Researcher: The target is the prophage maintenance system killer protein from Streptomycetaceae.

Target sequence: MELHIDHRWLLERQEALFKDVAVADHSALVAAVARHRVNTPSLEVDDPDAYWRAAALLDAIVLLRPLPDSNEYFAYGVAVAYIEASGEAVDASYEQWRDLITDIRMLRATVFDVAARLRSWQPTQRP

Starting minibinder: MEELIRKFLNELLEKFSYEEVGRRAYVPKSGNLKVYFIPETREPYIEFIVDIVDKNFNVIAYDAVIIKEGGEYKIELQQLPV

Co-folded model of the target and the binder:
């Protein structure tokens, strides 16, 4: 099932994570929302999944920095919440998340690399 | 909207090498518009998703591809549904 979120959803996530509302650039949140809805035509993405859309949100928030600070923590929280709301899961250490976000910030990972890494963090199906 | 995107990308290509242009996000302003160039570093092209956001939070999105042909640059734009 395809989940599309909106600007209000992101504000609710910000409030849940930080206990107060401190958005520096609301237009950047709107851009992140637009990014997760957009299917880009130059792409290997023929049928975007939850991991691709989470990657779009994560990438956009890290790069566009809608909050005054702690954008990395916000981006992480949004990505996890989106994946879980989509009925999927990820299982990764703090260090794996830190390294991924660093790679985004340093432009070492494209959105497609981010999506692939999130998919690689799907929990094992073993009992 | 396309003229705004083309003008900005051409200005970047005058200041920076082809490879350097694709290495960061850009957030220029144009009047009351905020414009976000989000890089997608796919070889052999430089590509951005471009979001143009107005004061009422309406969004127009483009796919922008920069193609180097010899000593010239070609910018291909396609408006994306949002």
């Amino acid at each position: 099932m395809e989940l599309h979120i909106d600007h209000r959803w992101l504000l609710e996530r910000q409030e849940a994570l930080f206990k107060d509302v401190a958005v520096a650039d609301h237009s950047a949140l709107v851009a992140a929302v637009a990014r997760h809805r957009v299917n880009t035509p130059s792409l290997e993405v023929d049928d975007p999944d939850a991991y691709w859309r989470a990657a779009a949100l994560l990438d956009a928030i890290v790069l566009l920095r809608p909050l005054p600070d702690s954008n990395e923590y916000f981006a992480y929280g949004v990505a996890v919440a989106y994946i879980e709301a989509s009925g999927e899961a990820v299982d990764a250490s703090y260090e794996q998340w830190r390294d991924l976000i660093t790679d985004i910030r340093m432009l070492r990972a494209t959105v497609f690399d981010v999506a692939a890494r999130l998919r690689s963090w799907q929990p094992t199906q073993r009992p | 909207m396309e003229e705004l995107i083309r003008k900005f990308l051409n200005e970047l290509l005058e200041k920076f090498s082809y490879e350097e242009v694709g290495r960061r996000a850009y957030v220029p302003k144009s009047g009351n518009l905020k414009v976000y160039f989000i890089p997608e570093t796919r070889e052999p092209y430089i590509e951005f998703i471009v979001d143009i956001v107005d004061k009422n939070f309406n969004v127009i999105a483009y796919d922008a591809v920069i193609i180097k042909e010899g000593g010239e640059y070609k910018i291909e734009l396609q408006q994306l549904p949002v």

Modeller: All structures and binding effects here are computed rather than measured, so they may be mistaken.

Researcher: The binder's I49, on strand 3, rests against the target's R35. How does I49D rate for binding?

Modeller: Very harmful, most likely. No reliable bound arrangement emerges. Aspartate might seem a natural partner for arginine, but arginine also has a hydrocarbon stem, which isoleucine probably covers better.

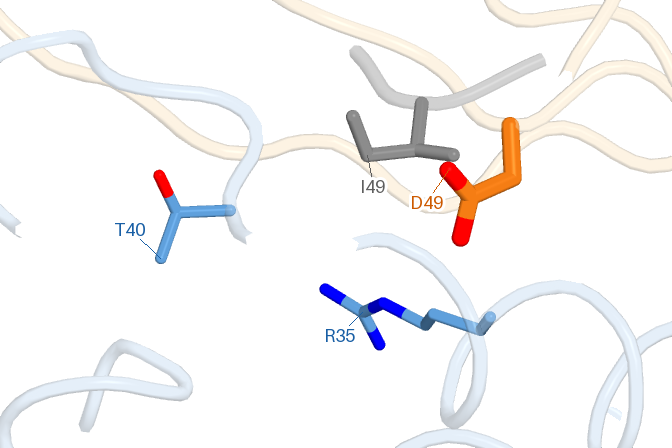
I49D beside target R35 and T40, with the old side chain gray, the new one orange and target residues blue. Each close-up shows one of several predicted models, with close polar atoms joined by dashes; some don't hold up in repeat predictions, and the text doesn't count them.

Researcher: The binder's P28, on strand 1, has no consistent contact with the target. Would P28F help or hurt?

Modeller: It is predicted to help, and this candidate becomes the current lead. Phenylalanine finds no lasting partner either, though binder E40 gains a hydrogen bond to the backbone of target V111. The benefit may be indirect, since proline fits poorly in most strands.

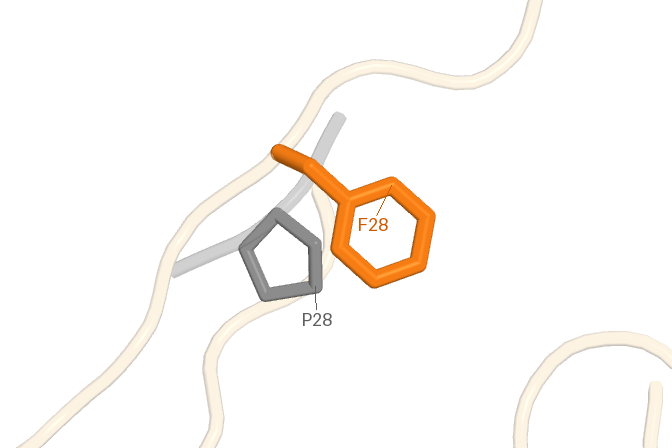
P28F, with no target residue near enough to draw.

Researcher: On binder strand 2, I38 touches target R35 and L64. Binder E40 lies against target V111 and bonds to its backbone, close to the like-charged D59. What happens with I38D/E40L?

Modeller: Predicted binding deteriorates sharply, leaving no trustworthy model of the complex. Burying a charge where isoleucine met leucine is a plausible cause, but the two changes aren't separated.

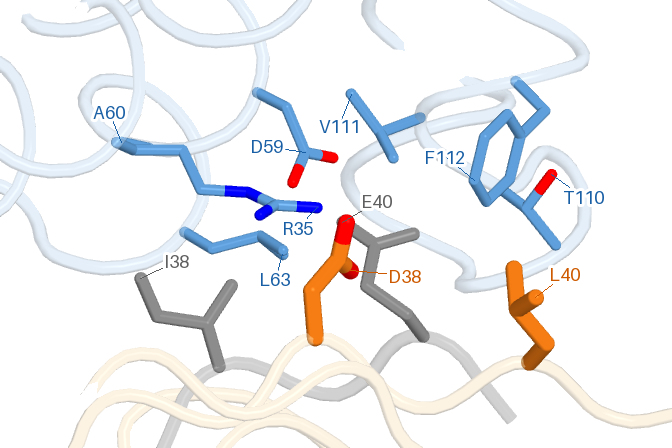
I38D/E40L among target R35, D59, L63 and V111.

Researcher: Does E40Y/V59M damage binding? It replaces that same glutamate, plus a strand 4 valine that touches target A34.

Modeller: It doesn't; modelled binding is about stable, and the current lead stays. The tyrosine lies against target V111 and F112, and the methionine keeps the A34 contact. Glutamate seems dispensable at binder position 40, at least in this pairing.

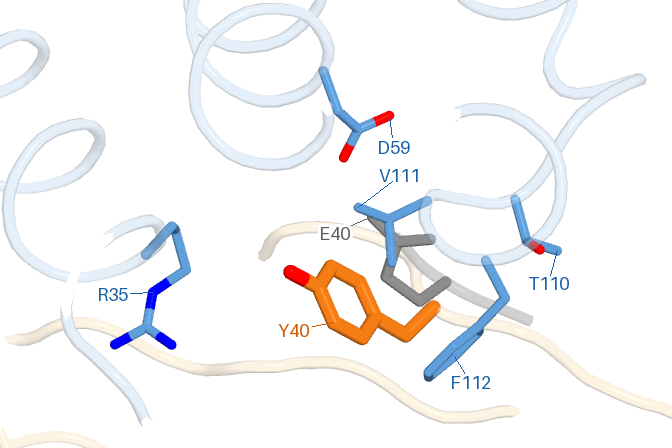
E40Y near target R35, D59, V111 and F112.

Researcher: Binder Y36, on strand 2, hydrogen-bonds to target D25 and the A28 backbone, while nestling among D25, S27, A28, A31 and L64. Binder D63, on strand 4, touches target S42. How would you classify Y36T/D63M?

Modeller: Strongly affinity-reducing, by prediction. The binder can't be placed with any certainty. Threonine is probably too short to fill the ring's space or put its hydroxyl in the same spot, although D63M could contribute.

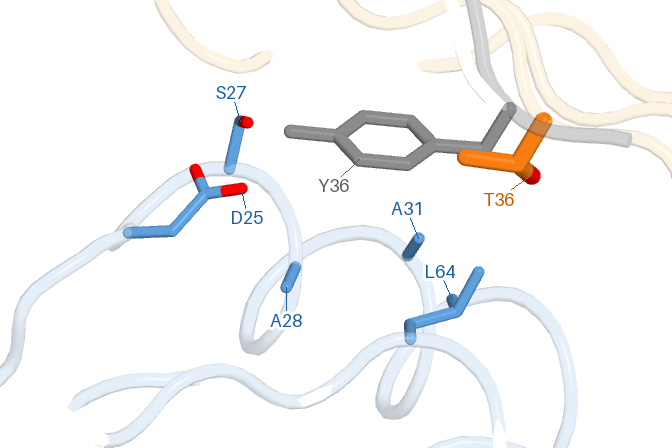
Y36T with target D25, S27, A28, A31 and L64.

Researcher: The binder's loop residue R24 only grazes target L107, and its D63 still meets target S42. Is R24Q/D63I harmful or helpful?

Modeller: Very harmful, the prediction suggests, with no dependable complex to inspect. Isoleucine may suit the polar surroundings of S42 poorly, or the arginine may support the binder's own structure. The contacts don't settle it.

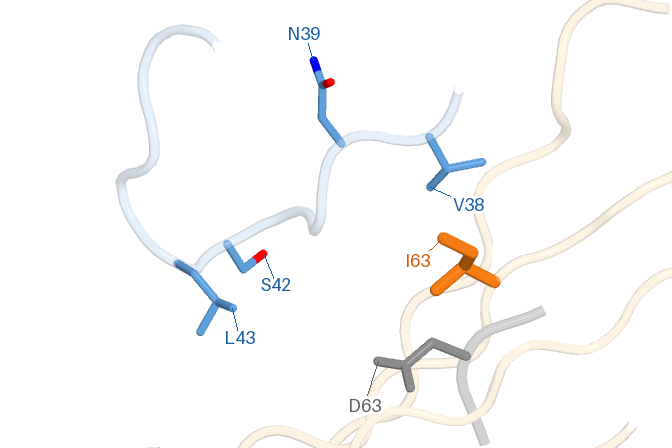
D63I beside target V38, N39, S42 and L43.

Researcher: Next door in the binder loop, R23 also just brushes target L107. Rate R23K.

Modeller: Beneficial, most likely, and it joins P28F in the current lead. Lysine keeps the positive charge and the same faint contact. Elsewhere, binder L80 picks up target P41, while binder R42 loses a salt bridge to target E44. These shifts don't clearly explain the gain.

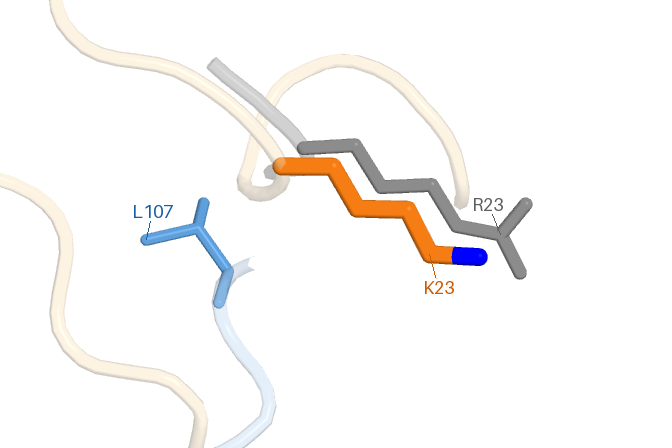
R23K near target L107.

Researcher: On binder strand 2, P39 sits against target L63 and L107, while E40 now forms a salt bridge with target R35 and touches V111. Would P39F/E40D help or hurt?

Modeller: It is expected to hurt badly. The phenylalanine makes no stable contact. The aspartate touches target T110 and bonds to the V111 backbone, but lacks the salt bridge and sits near negative D59. Losing proline's compact fit against the leucines may matter, as may the shorter acid's placement.

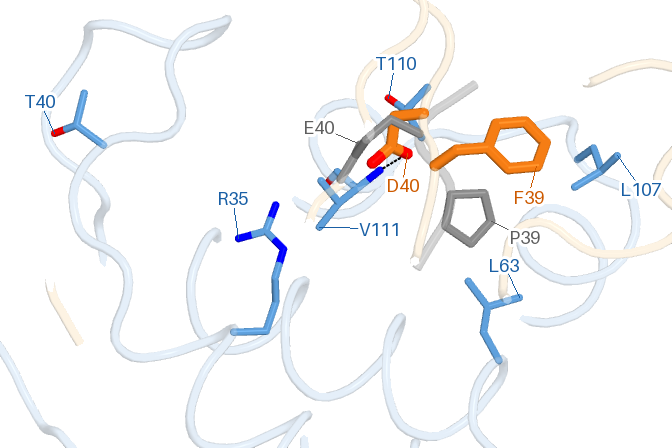
P39F/E40D among target R35, L63, L107, T110 and V111.

Researcher: Binder K34, also on strand 2, makes a salt bridge with target D25. What happens when the binder carries K34Y?

Modeller: Computed binding falls steeply, and no convincing docked structure remains. As the only change here, it suggests that the charge pair matters and a neutral aromatic ring can't stand in for it.

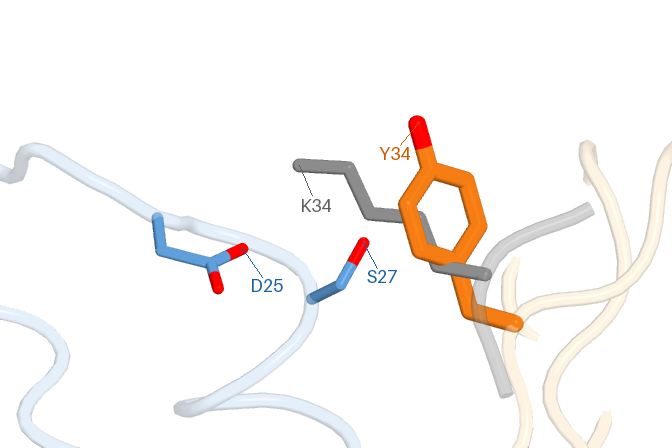
K34Y beside target D25 and S27.

Researcher: Assess whether Y36S/E40S damages binding. The tyrosine bonds to target D25 and the A28 backbone, and the glutamate pairs with target R35.

Modeller: It does; predicted binding suffers greatly, and the binder's position becomes uncertain. Serine offers a hydroxyl but little reach or packing surface. I suspect the missing tyrosine most, since position 40 has tolerated a replacement, but this candidate can't prove that.

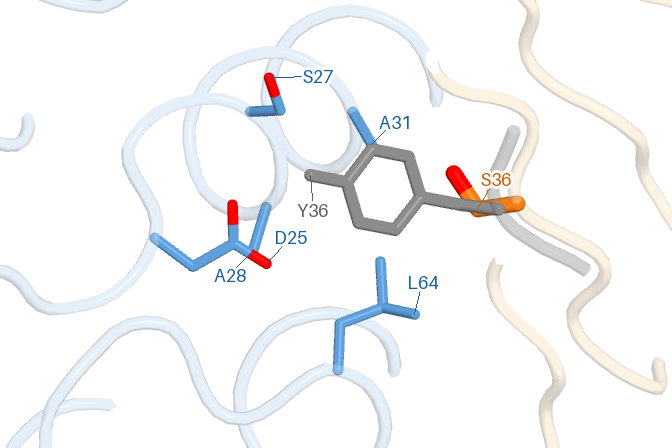
Y36S with target D25, S27, A28, A31 and L64.

Researcher: Binder T41, on strand 2, has only a glancing contact with target T110. How would you classify T41V?

Modeller: Neutral in the prediction, so it isn't kept. Valine settles against target L107 and T110. It has nearly threonine's shape, and the extra nonpolar contact apparently adds little.

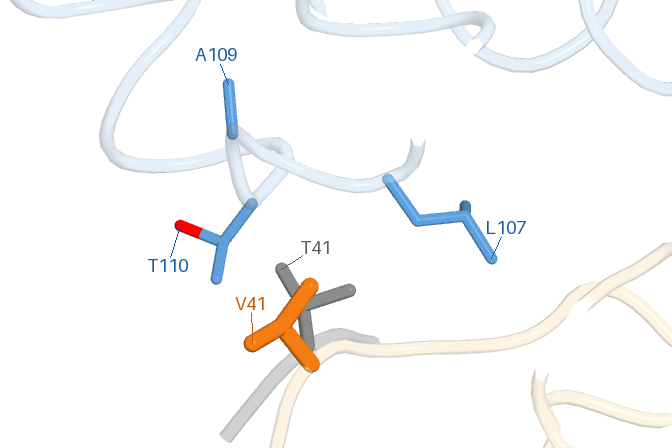
T41V near target L107, A109 and T110.

Researcher: Is Y36Q alone harmful or helpful? It replaces the ring that touches target S27, A28, A31 and L64, and the hydroxyl that bonds near D25.

Modeller: Severely harmful, as modelled. Glutamine still touches L64 and bonds to the S27 backbone, but the bonds to D25 and A28 disappear, along with much of the packing. This isolates binder position 36, where a flexible polar chain seems no substitute for a broad ring carrying a well-placed hydroxyl.

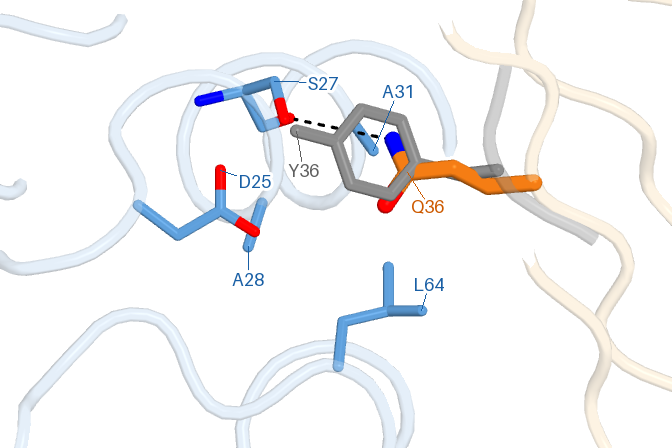
Y36Q with target D25, S27, A28, A31 and L64.

Researcher: Binder R6, in helix 1, has no regular target partner, while binder D51, on strand 3, touches target A31. Rate R6K/D51L.

Modeller: Beneficial, most likely, and both enter the current lead. The lysine also lacks a partner. The leucine contacts target A31 and R35, and binder V53 now reaches A31 too. A nonpolar side chain plausibly suits alanine and the arginine stem better than an acid does, though D51L isn't tested alone.

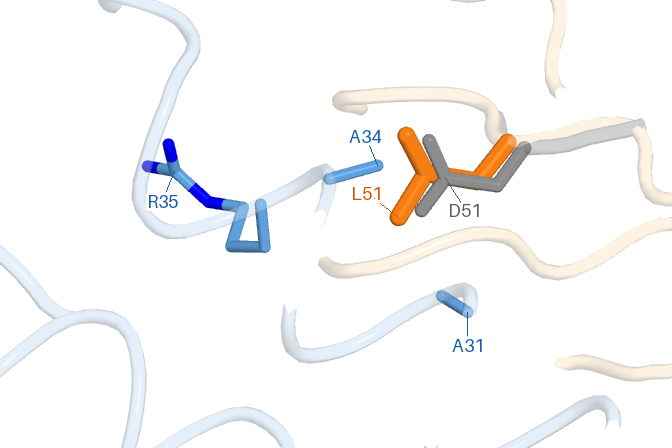
D51L beside target A31, A34 and R35.

Researcher: Binder E47, on strand 3, hydrogen-bonds to target S42, and the binder's loop residue L80 leans on target V38 and P41. Would E47Q/L80F help or hurt?

Modeller: Neither, really, by prediction, so the current lead stands. Glutamine preserves the S42 bond and adds contact with target L43, while phenylalanine keeps leucine's partners. That bond seems not to need a negative charge, and the larger ring brings no evident benefit.

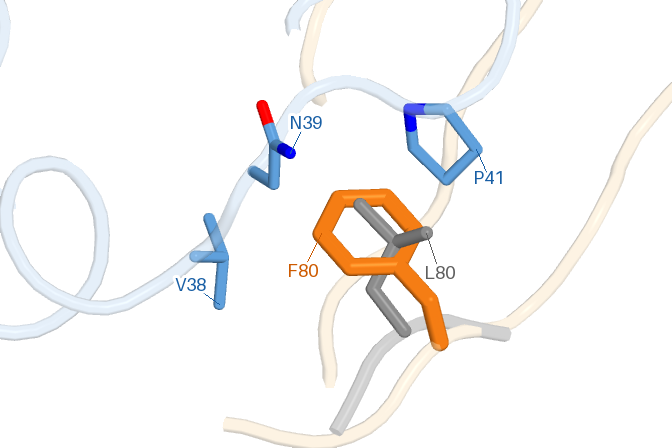
L80F near target V38, N39 and P41.

Researcher: On binder strand 4, F57 contacts target H7, H26 and V30, and V59 contacts target A34. What happens with F57L/V59Y?

Modeller: Binding is expected to stay about level, and neither change is retained. Leucine holds on to V30 only, while tyrosine spreads over target V30, V33 and A34 and hydrogen-bonds to R37. A loss at one position may offset a gain at the other.

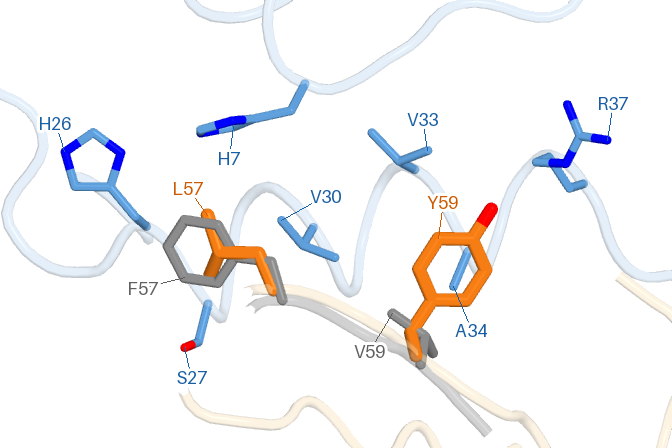
F57L/V59Y among target H7, H26, V30, V33, A34 and R37.

Researcher: Binder I49 now touches target R35 and T40, and binder D63 touches target P41. Does I49Q/D63F damage binding?

Modeller: It does; modelled binding suffers heavily. Glutamine keeps R35 but not T40, and phenylalanine finds no steady partner. Binder I38 and L51 also lose R35, and new contacts elsewhere don't compensate. As with I49D, a polar residue may disturb the nonpolar cluster around that arginine, although D63F could share the blame.

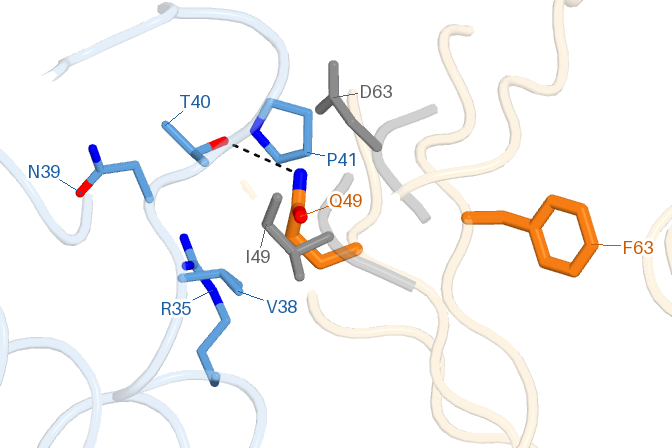
I49Q/D63F beside target R35, V38, T40 and P41.

Researcher: Binder K23 skims target L107, and binder Y36 retains its packing and its bonds to target D25 and A28. Classify K23E/Y36T.

Modeller: It is predicted to be strongly affinity-reducing. The glutamate remains at the fringe of L107, while threonine touches only target L64 and makes neither bond. That fits the other replacements of this tyrosine, though the charge reversal may carry its own cost.

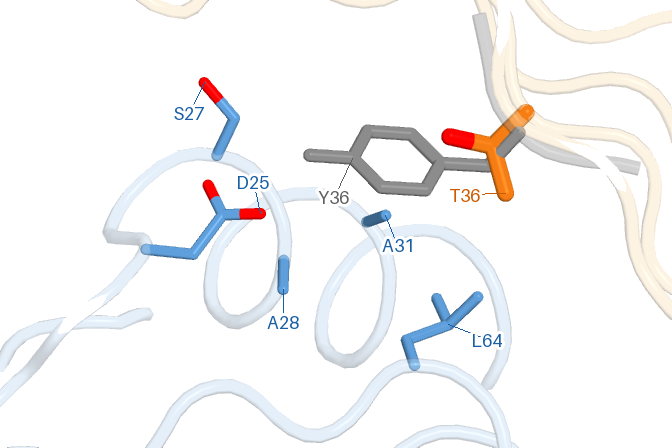
Y36T with target D25, S27, A28, A31 and L64.

Researcher: In the binder's tail, L80 meets target V38 and P41, and V82 meets target A34. Is L80M/V82F harmful or helpful?

Modeller: Neither, the prediction suggests, and the current lead is unchanged. Methionine keeps the same partners, and phenylalanine extends from A34 to target R37 and V38. The tail seems to accept various hydrophobic residues without rewarding extra bulk.

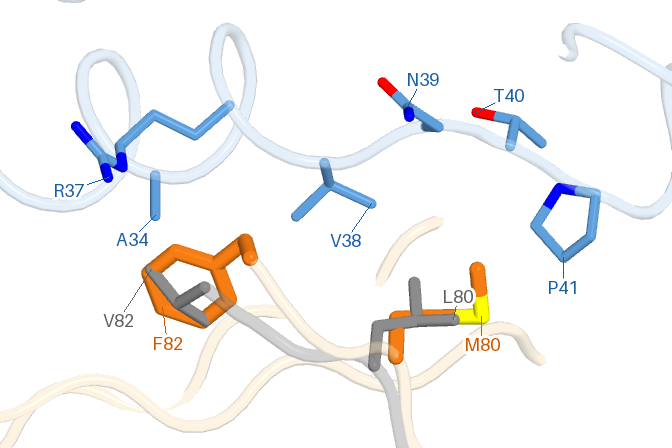
L80M/V82F near target A34, R37, V38 and P41.

Researcher: The binder's loop residue R42 lies against target L43 and F112, and its E47 hydrogen-bonds to target S42. How does R42L/E47K rate?

Modeller: Beneficial, most likely, and this candidate becomes the current lead. Leucine has no persistent target contact, while lysine bonds to the backbone of S42, presumably donating to its carbonyl. Some packing by binder I38, E40 and D63 is lost, so the contacts don't fully explain the gain, and neither change can be credited alone.

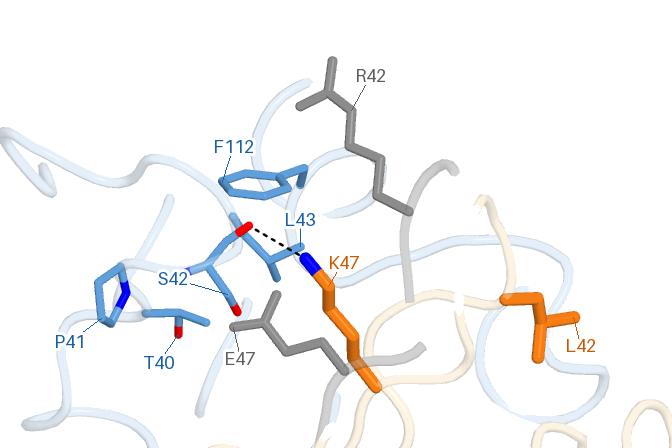
R42L/E47K among target P41, S42, L43 and F112.

Researcher: Which design comes out best overall?

Modeller: The one carrying R6K/R23K/P28F/R42L/E47K/D51L. It is predicted to bind far better than the starting design, and its interface is modelled with confidence.

Final sequence: MEELIKKFLNELLEKFSYEEVGKRAYVFKSGNLKVYFIPETLEPYIKFIVLIVDKNFNVIAYDAVIIKEGGEYKIELQQLPV

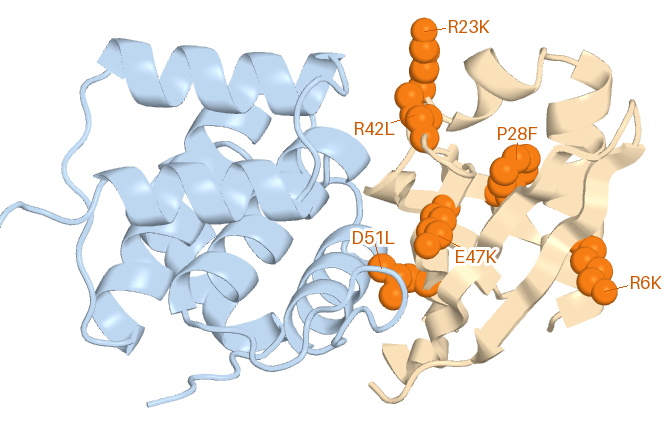
The final complex, with the target pale blue, the binder pale orange and side chains that differ from the start as orange spheres.

Researcher: What does this target want from a binder?

Modeller: The predictions favor a sheet laid against the target's helical surface, with the clearest requirements at binder positions 34, 36 and 49. Lysine at 34 pairs with target D25. Tyrosine at 36 bonds to D25 and the A28 backbone while covering S27, A28, A31 and L64. Isoleucine at 49 lies against R35.

Around those, they favor nonpolar side chains, though the evidence comes from paired changes: isoleucine at 38 against target A60 and L64, proline at 39 against L63 and L107, and leucine at 51 against A31 and R35. Toward the target's S42 loop, the best design uses hydrogen bonders, lysine at 47 and aspartate at 63. Binder positions 40, 41, 57, 59, 80 and 82 allow some variation, but added contact there brings no clear predicted gain. Positions with little or no contact, such as 23 and 28, can still improve a design.

The predictions argue against removing the positive charge at 34, replacing the ring at 36 with a smaller polar group, or making 49 polar. An acid at 38, a bulky ring at 39 and hydrophobic residues at 63 also look risky, though each appears only alongside another change.